User: The target is a bacterial acyl-CoA-binding protein: MSDLASLFQTAQDEVVKLNDAPDVQTKLKLYALFKQASEGDVSGDRPGAINFVAQAKYDAWAKLKGVSSDGAKQQYIDLVEELKRNDS

The starting antibody Fv, numbered sequentially along each chain, is: VH: EVQLVESGGGVVQPGGSLRLSCVASGFIFSISEDNWVRQAPGKGLEWVAFVIEINNKEYYAESVRGRFTISRDDSKNTVFLQMDSLRPEDTAIYYCAKDQEPLSSQDSGSLEQHWGQGTLVTVSS VL: QSALTQPASVSGSPGQSITISCTGTSSDVGALDSVSWYRQHPGEAPKAIIFDVNKRPSGISNRFSGSKFGNTASLTISGLQAEDEADYYCAAYTAKGKWLFGGGTKVTVL

Modelled complex:
């Protein structure tokens, strides 16, 4: 059983328990890291401009093109640990 | 489960003001677009305003521009509609509606849309 | 200027399919994949049933499907059931940040 996979799952469980919600850019980064770790590089068509949230999610994920699954997991874990340190 | 509760409706004279609130409860890790939509008695739906969490950009229907202001208090997960210079044609049930994109690991990425039950605003002399 | 045009009413028998049209201009409907459909039962808040022309929110039956051709979007309800009797509204966003609604279509199940 991989320690990285276990730590990644733990980070996912902990982030929804924060007292302070992260700002929107941090939420997008967490989403993008999760998608990169789980599904690899972004796929599918970029959503149309009127779909602001969907487009932002696609663009955040696209910025991670080429990051390995394990690299994305580690970045996700590190970001959640940072958020926990700053949580009220 | 996300739930939306509107409040602040009531009866007011033309030229008066009201402030509507829409309090959301439920999952907090989402990115949202917050809307006010109104429905005059016996009539269809009319969009009023929306604000987008991504950039806090505000959009207004022409019929309310300059009189209504949409805003958000992220710390209380609340959206407001400040209505000034009210007119009889503003009489309607006002719904808040929230389009949410969940960000948690287990979500499908499907759009989730939620509507409150509405709050009645009556503008009459 | 122009609202989205829907028929005032559409009816069908249980088990049949019906289609509701929503027509606008190229800037309202034709150019963007922005059309949404909302169902409203009497006395209730509206509920989204289709977004982005043909996508269903979570929990919406696959009996509801959407499409677009030219400046007309369509909502199709297959396997019509009594609970489908409601008002249906189309809506579209424009590039100028406006949300246009249709006038609504009353669906009657015979």
């Amino acid at each position: 059983m991989s320690d990285l996979a276990s730590l990644f799952q733990t980070a996912q469980d902990e982030v929804v328990k924060l007292n302070d919600a992260p700002d929107v850019q941090t939420k997008l980064k967490l989403y993008a890291l999760f998608k990169q770790a789980s599904e690899g590089d972004v796929s599918g068509d970029r959503p149309g401009a009127i779909n602001f949230v969907a487009q932002a999610k696609y663009d955040a994920w696209a910025k991670l093109k080429g990051v390995s699954s394990d690299g994305a997991k580690q970045q996700y874990i590190d970001l959640v640990e940072e958020l926990k340190r700053n949580d009220s | 489960e996300v739930q939306l509760v509107e409040s602040g409706g009531g009866v007011v004279q033309p030229g008066g003001s009201l402030r509507l609130s829409c309090v959301a409860s439920g999952f907090i890790f989402s990115i949202s677009e917050d809307n006010w939509v109104r429905q005059a008695p016996g009539k269809g739906l009319e969009w009023v305003a929306f604000v987008i969490e991504i950039n806090n950009k505000e959009y207004y229907a022409e019929s309310v521009r300059g009189r209504f202001t949409i805003s958000r208090d992220d710390s209380k997960n609340t959206v407001f509609l400040q209505m000034d210079s009210l007119r009889p044609e503003d009489t309607a049930i006002y719904y808040c509606a929230k389009d949410q994109e969940p960000l948690s690991s287990q979500d499908s990425g499907s759009l989730e849309q939620h509507w409150g039950q509405g709050t009645l605003v009556t503008v009459s002399s | 200027q122009s609202a989205l045009t829907q028929p005032a009413s559409v009816s069908g028998s249980p088990g049949q399919s019906i289609t509701i049209s929503c027509t606008g201009t190229s800037s309202d409907v034709g150019a963007l994949d922005s059309v949404s459909w909302y169902r409203q039962h009497p006395g209730e808040a509206p509920k989204a049933i289709i977004f982005d022309v043909n996508k269903r929110p979570s929990g919406i039956s696959n009996r509801f499907s959407g499409s677009k051709f030219g400046n007309t979007a369509s909502l199709t309800i297959s396997g019509l059931q009594a609970e489908d009797e409601a008002d249906y509204y189309c809506a579209a966003y424009t590039a100028k940040g406006k949300w246009l609604f249709g006038g609504g279509t009353k669906v009657t199940v015979l």

Advisor: All structures and outcomes here come from computation, not experiment.

User: Heavy Glu33 has no steady target contact, and heavy Pro102 grazes target Lys57. Would Glu33 to Ile with Pro102 to Gly help or hurt binding?

Advisor: Help, by prediction, so both enter the parent sequence. Ile33 brushes target Phe52 and Val53, and Gly102 still grazes Lys57. Removing a charge beside hydrophobic residues or freeing the loop might explain it.

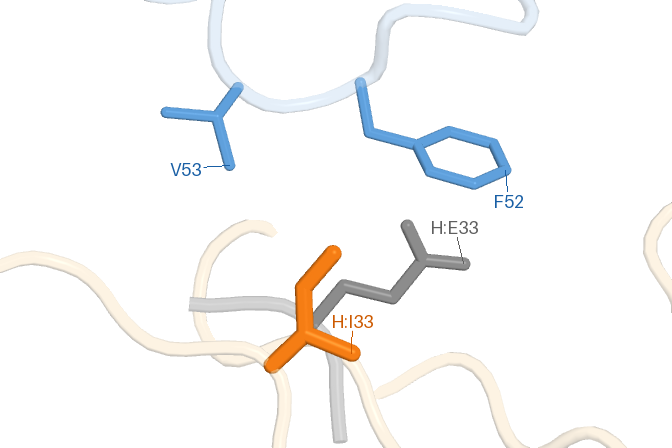
Heavy Glu33 to Ile, with the old side chain gray, the new one orange, and target Phe52 and Val53 blue. In every panel, a dashed line is a polar contact in that particular model; the discussion ignores those that don't recur across predictions.

User: Heavy Glu53 touches target Val24 and forms a salt bridge with Lys27, while heavy Tyr59 grazes target Phe52. Does Glu53 to Ile with Tyr59 to Leu enhance binding?

Advisor: No, predicted binding drops sharply, and the parent sequence stays. No reliable complex emerges, possibly because isoleucine cannot pair with the lysine's charge.

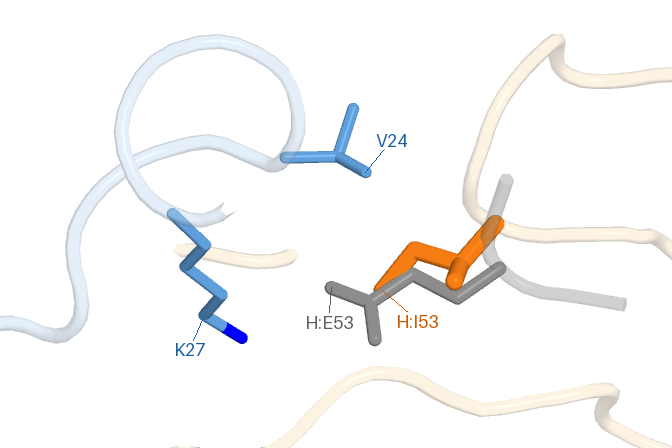
Heavy Glu53 to Ile, with target Val24 and Lys27.

User: Heavy Ser30 has a backbone hydrogen bond with target Lys27, and light Leu32 has no stable contact. How does Ser30 to Ala with Leu32 to Val compare with the parent sequence?

Advisor: It matches closely in predicted affinity and is not kept. Ala30 retains the bond, which apparently needs no hydroxyl, and Val32 only skims target Ile50.

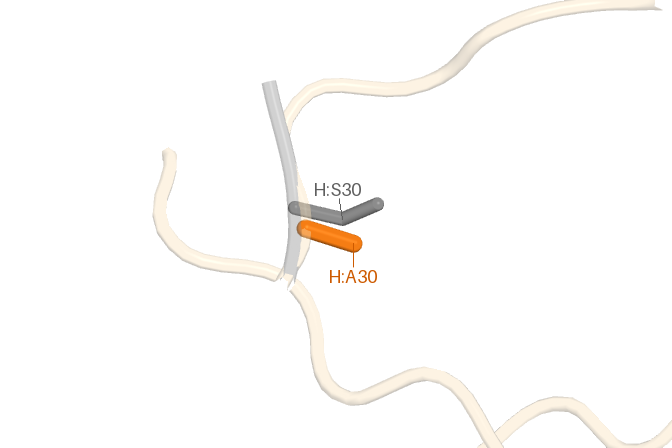
Heavy Ser30 to Ala, with no target residue near enough to draw.

User: Heavy Ile28 rests on target Ala21, and heavy Phe29 on target Val15, Val16, Lys27 and Leu30. Classify Ile28 to Met with Phe29 to Gly: enhancing, neutral or detrimental?

Advisor: Detrimental in the model, so both are dropped. Neither new residue holds a contact. Heavy Ile31 gains target Lys27, but heavy Leu103 loses target Tyr31. Removing the ring probably uncovers a hydrophobic patch.

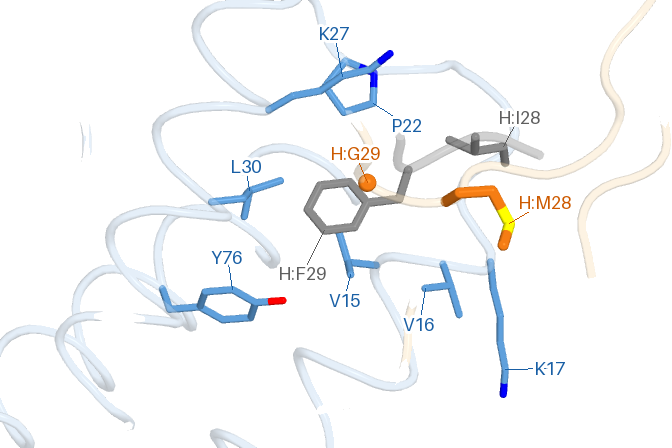
Heavy Ile28 to Met and Phe29 to Gly, with target residues including Val15, Val16, Lys27 and Leu30.

User: Heavy Leu103 lies against target Lys27, Tyr31 and Lys57. Would Leu103 to Ile help or hurt, together with backbone-bonded heavy Ser30 to Val?

Advisor: Neither, really, by prediction, so the parent sequence stands. Both positions keep their contacts, suggesting tolerance of branched side chains. Heavy Phe29 gains target Pro22 and heavy Ser105 gains target Gln12, without evident benefit.

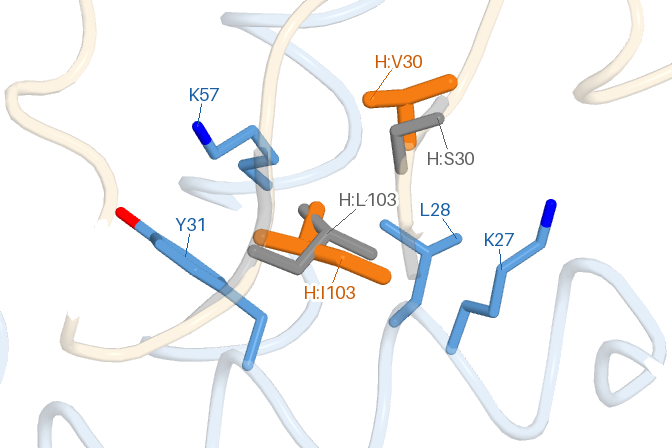
Heavy Leu103 to Ile and Ser30 to Val, with target Lys27, Leu28, Tyr31 and Lys57.

User: Heavy Phe29 covers the patch around target Val15, and heavy Glu53 pairs with target Lys27. Does Phe29 to Thr with Glu53 to His enhance binding?

Advisor: No, modelled binding is far weaker, and the pair is discarded. The antibody has no dependable placement, plausibly because hydrophobic bulk and a negative charge disappear together.

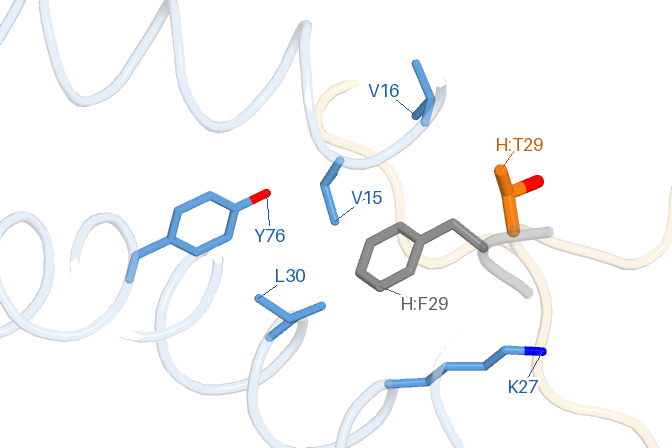
Heavy Phe29 to Thr, with target Val15, Val16, Lys27, Leu30 and Tyr76.

User: On the heavy chain, Ile28 touches target Ala21, Phe29 covers its patch, Ile33 brushes target Phe52 and Val53, and Ile54 meets target Leu28 and Ala56. How does combining Ile28 to Arg, Phe29 to Tyr, Ile33 to Gly and Ile54 to Leu compare?

Advisor: It falls far short in predicted affinity and is rejected. Arg28 and Gly33 lack steady contacts, and Tyr29 keeps only target Lys27. Leu54 adds target Val24, Phe52 and Val53, but the lost CDR-H1 packing seems to outweigh that.

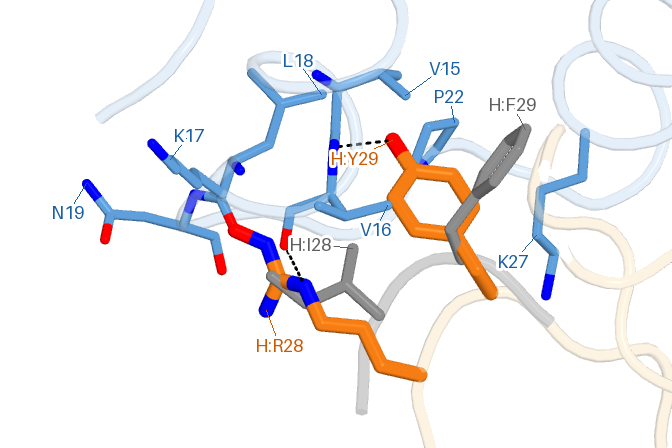
Heavy Phe29 to Tyr and Ile28 to Arg, with target residues including Val15, Val16, Pro22 and Lys27.

User: Neither heavy Asp107 nor light Gly97 steadily touches the target. Is Asp107 to Asn with Gly97 to Phe enhancing, neutral or detrimental?

Advisor: Enhancing, as computed, and both join the parent sequence. Asn107 still lacks a partner, while Phe97 settles against target Ile50 and Phe52. That hydrophobic contact is a likely contributor, though removing the charge may also matter.

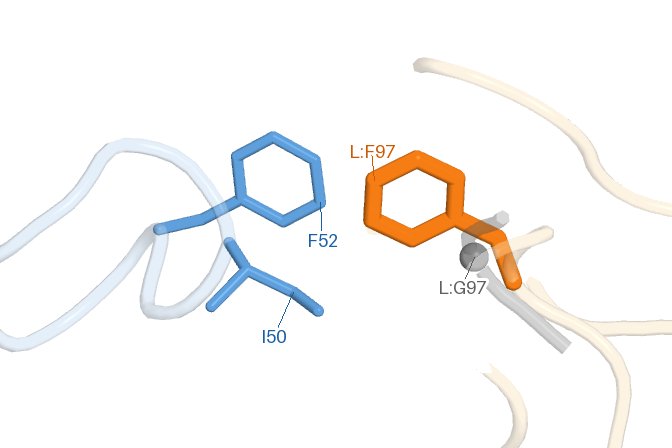
Light Gly97 to Phe, with target Ile50 and Phe52.

User: Heavy Phe29 now contacts target Val15, Pro22, Lys27 and Leu30, and heavy Ile52 contacts target Phe52. Would Phe29 to His with Ile52 to Tyr help or hurt?

Advisor: Hurt badly, by prediction, so neither is kept. No convincing complex forms. Histidine may be too polar for its patch, or tyrosine too bulky for its site.

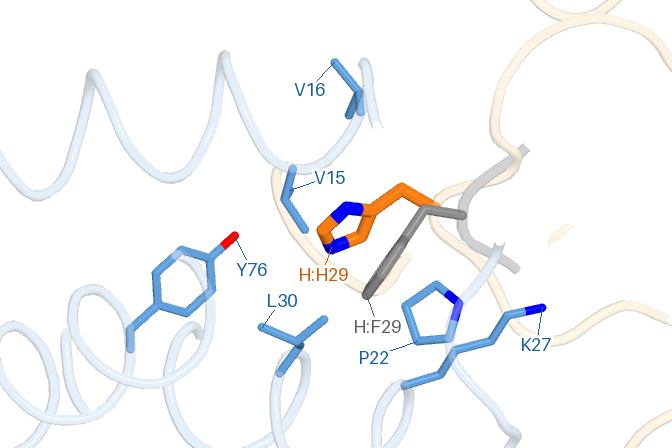
Heavy Phe29 to His, with target residues including Val15, Pro22, Lys27 and Leu30.

User: Heavy Ser30 still bonds to target Lys27, and heavy Leu103 meets target Lys27, Tyr31 and Lys57. Does Ser30 to Thr with Leu103 to Val enhance binding?

Advisor: Yes, predicted binding improves, and both carry forward with their contacts unchanged. Heavy Ile31 gains target Lys27, and heavy Ser108 gains a backbone hydrogen bond with target Lys57. Heavy Phe27 loses target Ala21, and light Phe97 loses target Ile50. The loops may be settling into a better fit.

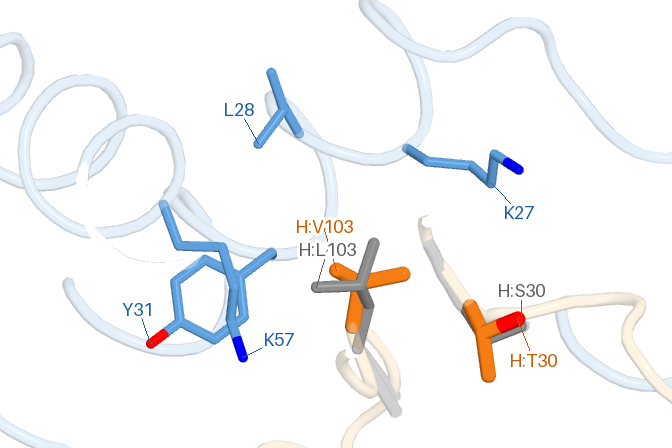
Heavy Leu103 to Val and Ser30 to Thr, with target Lys27, Leu28, Tyr31 and Lys57.

User: Heavy Ile31 nestles among target Val24, Lys27, Leu28 and Val53, and heavy Glu53 holds its salt bridge. How does Ile31 to Gln with Glu53 to Val compare?

Advisor: Its computed affinity falls far below that of the parent sequence, which stays. There is no trustworthy bound arrangement. A polar group among hydrophobic residues and an unpaired lysine could both be costly.

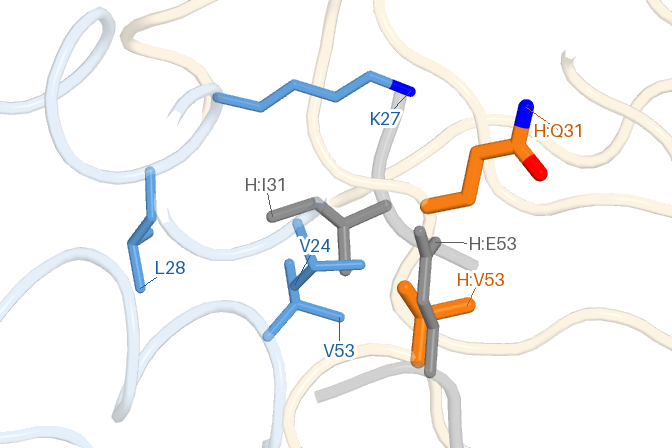
Heavy Ile31 to Gln and Glu53 to Val, with target Val24, Lys27, Leu28 and Val53.

User: Heavy Glu53 meets target Val24 and Lys27, and light Gly30 grazes target Ile50. Classify Glu53 to Arg with Gly30 to Trp.

Advisor: Strongly detrimental in the model, and not adopted. The antibody cannot be placed reliably. Arginine may repel the lysine, although tryptophan's bulk could contribute.

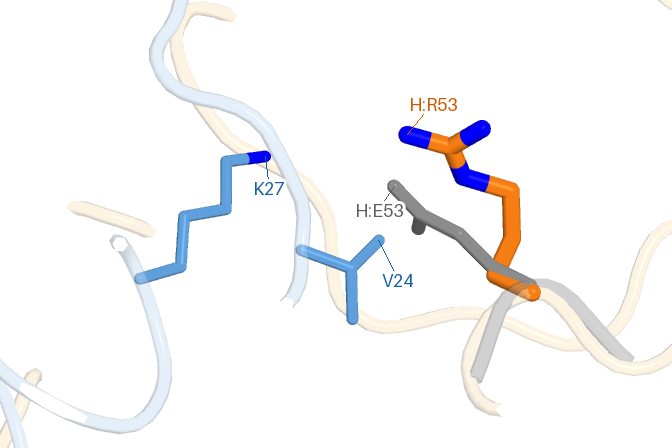
Heavy Glu53 to Arg, with target Val24 and Lys27.

User: Heavy Val103 touches target Lys27, Tyr31 and Lys57, and heavy Ser108 has its backbone bond with that last residue. Would Val103 to Met with Ser108 to Gly help or hurt?

Advisor: Hurt greatly, by prediction, so both are dropped. Met103 keeps the same partners, but Gly108 loses contact, and heavy Gly102 also loses a backbone hydrogen bond with target Lys57. A longer side chain or a more flexible backbone may unsettle CDR-H3.

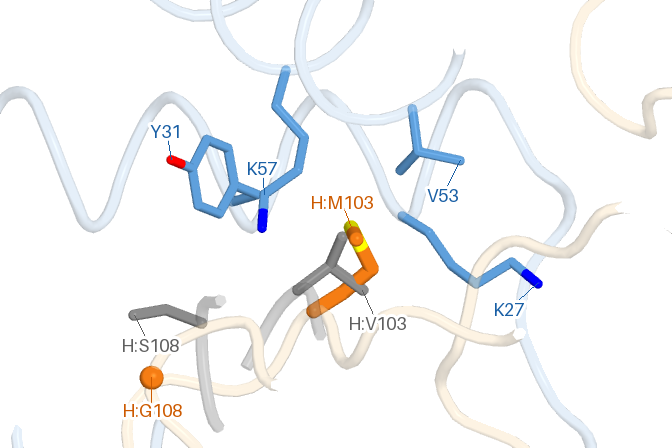
Heavy Val103 to Met and Ser108 to Gly, with target Lys27, Tyr31, Val53 and Lys57.

User: Light Gly30 and Thr94 both skim target Ile50. Does Gly30 to Trp with Thr94 to Val enhance binding?

Advisor: No, predicted binding is about the same, and the parent sequence stays. Trp30 has no steady contact, Val94 still skims Ile50, and heavy Glu101 loses packing against target Lys57. Tolerance of tryptophan here points to heavy Arg53 as the harmful mutation two rounds ago.

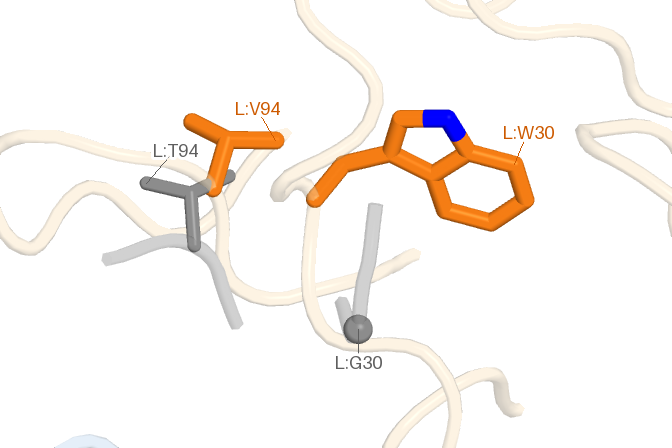
Light Thr94 to Val and Gly30 to Trp, with no target residue near enough to draw.

User: On the heavy chain, Phe29 touches target Val15, Val16, Pro22 and Leu30, and Ile54 touches target Leu28 and Ala56. Heavy Ser108 bonds to target Lys57, which heavy Gly109 grazes. How does combining Phe29 to Leu, Ile54 to Val, Ser108 to Pro and Gly109 to Asp compare?

Advisor: It outperforms the parent sequence in predicted affinity, and all four are kept. Leu29 trades target Leu30 for Lys27, which heavy Val103 releases, and Val54 meets target Val53 and Ala56. Pro108 keeps the backbone bond and adds target Phe34. Asp109 lies against target Tyr31, hydrogen-bonds to it, and forms salt bridges with target Lys35 and Lys57. These charge pairs are a plausible cause, but no mutation is tested alone.

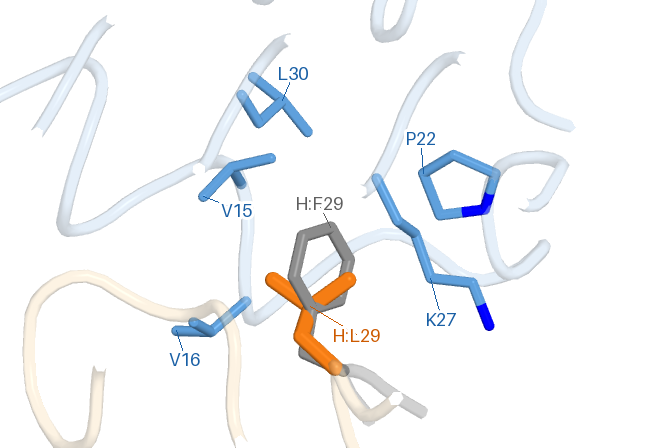
Heavy Phe29 to Leu, with target Val15, Val16, Pro22, Lys27 and Leu30.

User: Which design is best overall?

Advisor: That last variant, predicted to bind far better than the start: VH: EVQLVESGGGVVQPGGSLRLSCVASGFILTISIDNWVRQAPGKGLEWVAFVIEVNNKEYYAESVRGRFTISRDDSKNTVFLQMDSLRPEDTAIYYCAKDQEGVSSQNPDSLEQHWGQGTLVTVSS VL: QSALTQPASVSGSPGQSITISCTGTSSDVGALDSVSWYRQHPGEAPKAIIFDVNKRPSGISNRFSGSKFGNTASLTISGLQAEDEADYYCAAYTAKFKWLFGGGTKVTVL

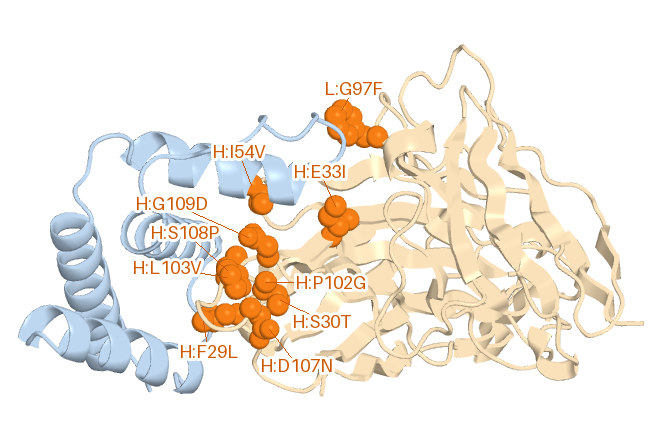
The final complex, with the target pale blue, the binder pale orange, and side chains that differ from the start as orange spheres.

User: What does this target want from a binder?

Advisor: The predictions favor hydrophobic packing plus acidic partners for its lysines, supplied mainly by the heavy chain. Since mutations come in groups, individual preferences are inferences.

Heavy Glu53 pairs with target Lys27, heavy Glu101 with target Lys57, and heavy Asp109 with target Lys35 and Lys57. Leucine or phenylalanine at heavy 29 covers the patch around target Val15. Aliphatic residues at heavy 31, 33, 52 and 54 cover target Val24, Leu28, Phe52, Val53 and Ala56, while heavy Val103, Ser105 and Pro108 cover target Tyr31 and Phe34. Backbone hydrogen bonds at heavy 30, 102 and 108 further engage the lysines, with several small side chains tolerated at 30.

The predictions argue against replacing heavy Glu53, putting glycine or more polar residues at heavy 29, making heavy 31 polar, or combining heavy Met103 with Gly108.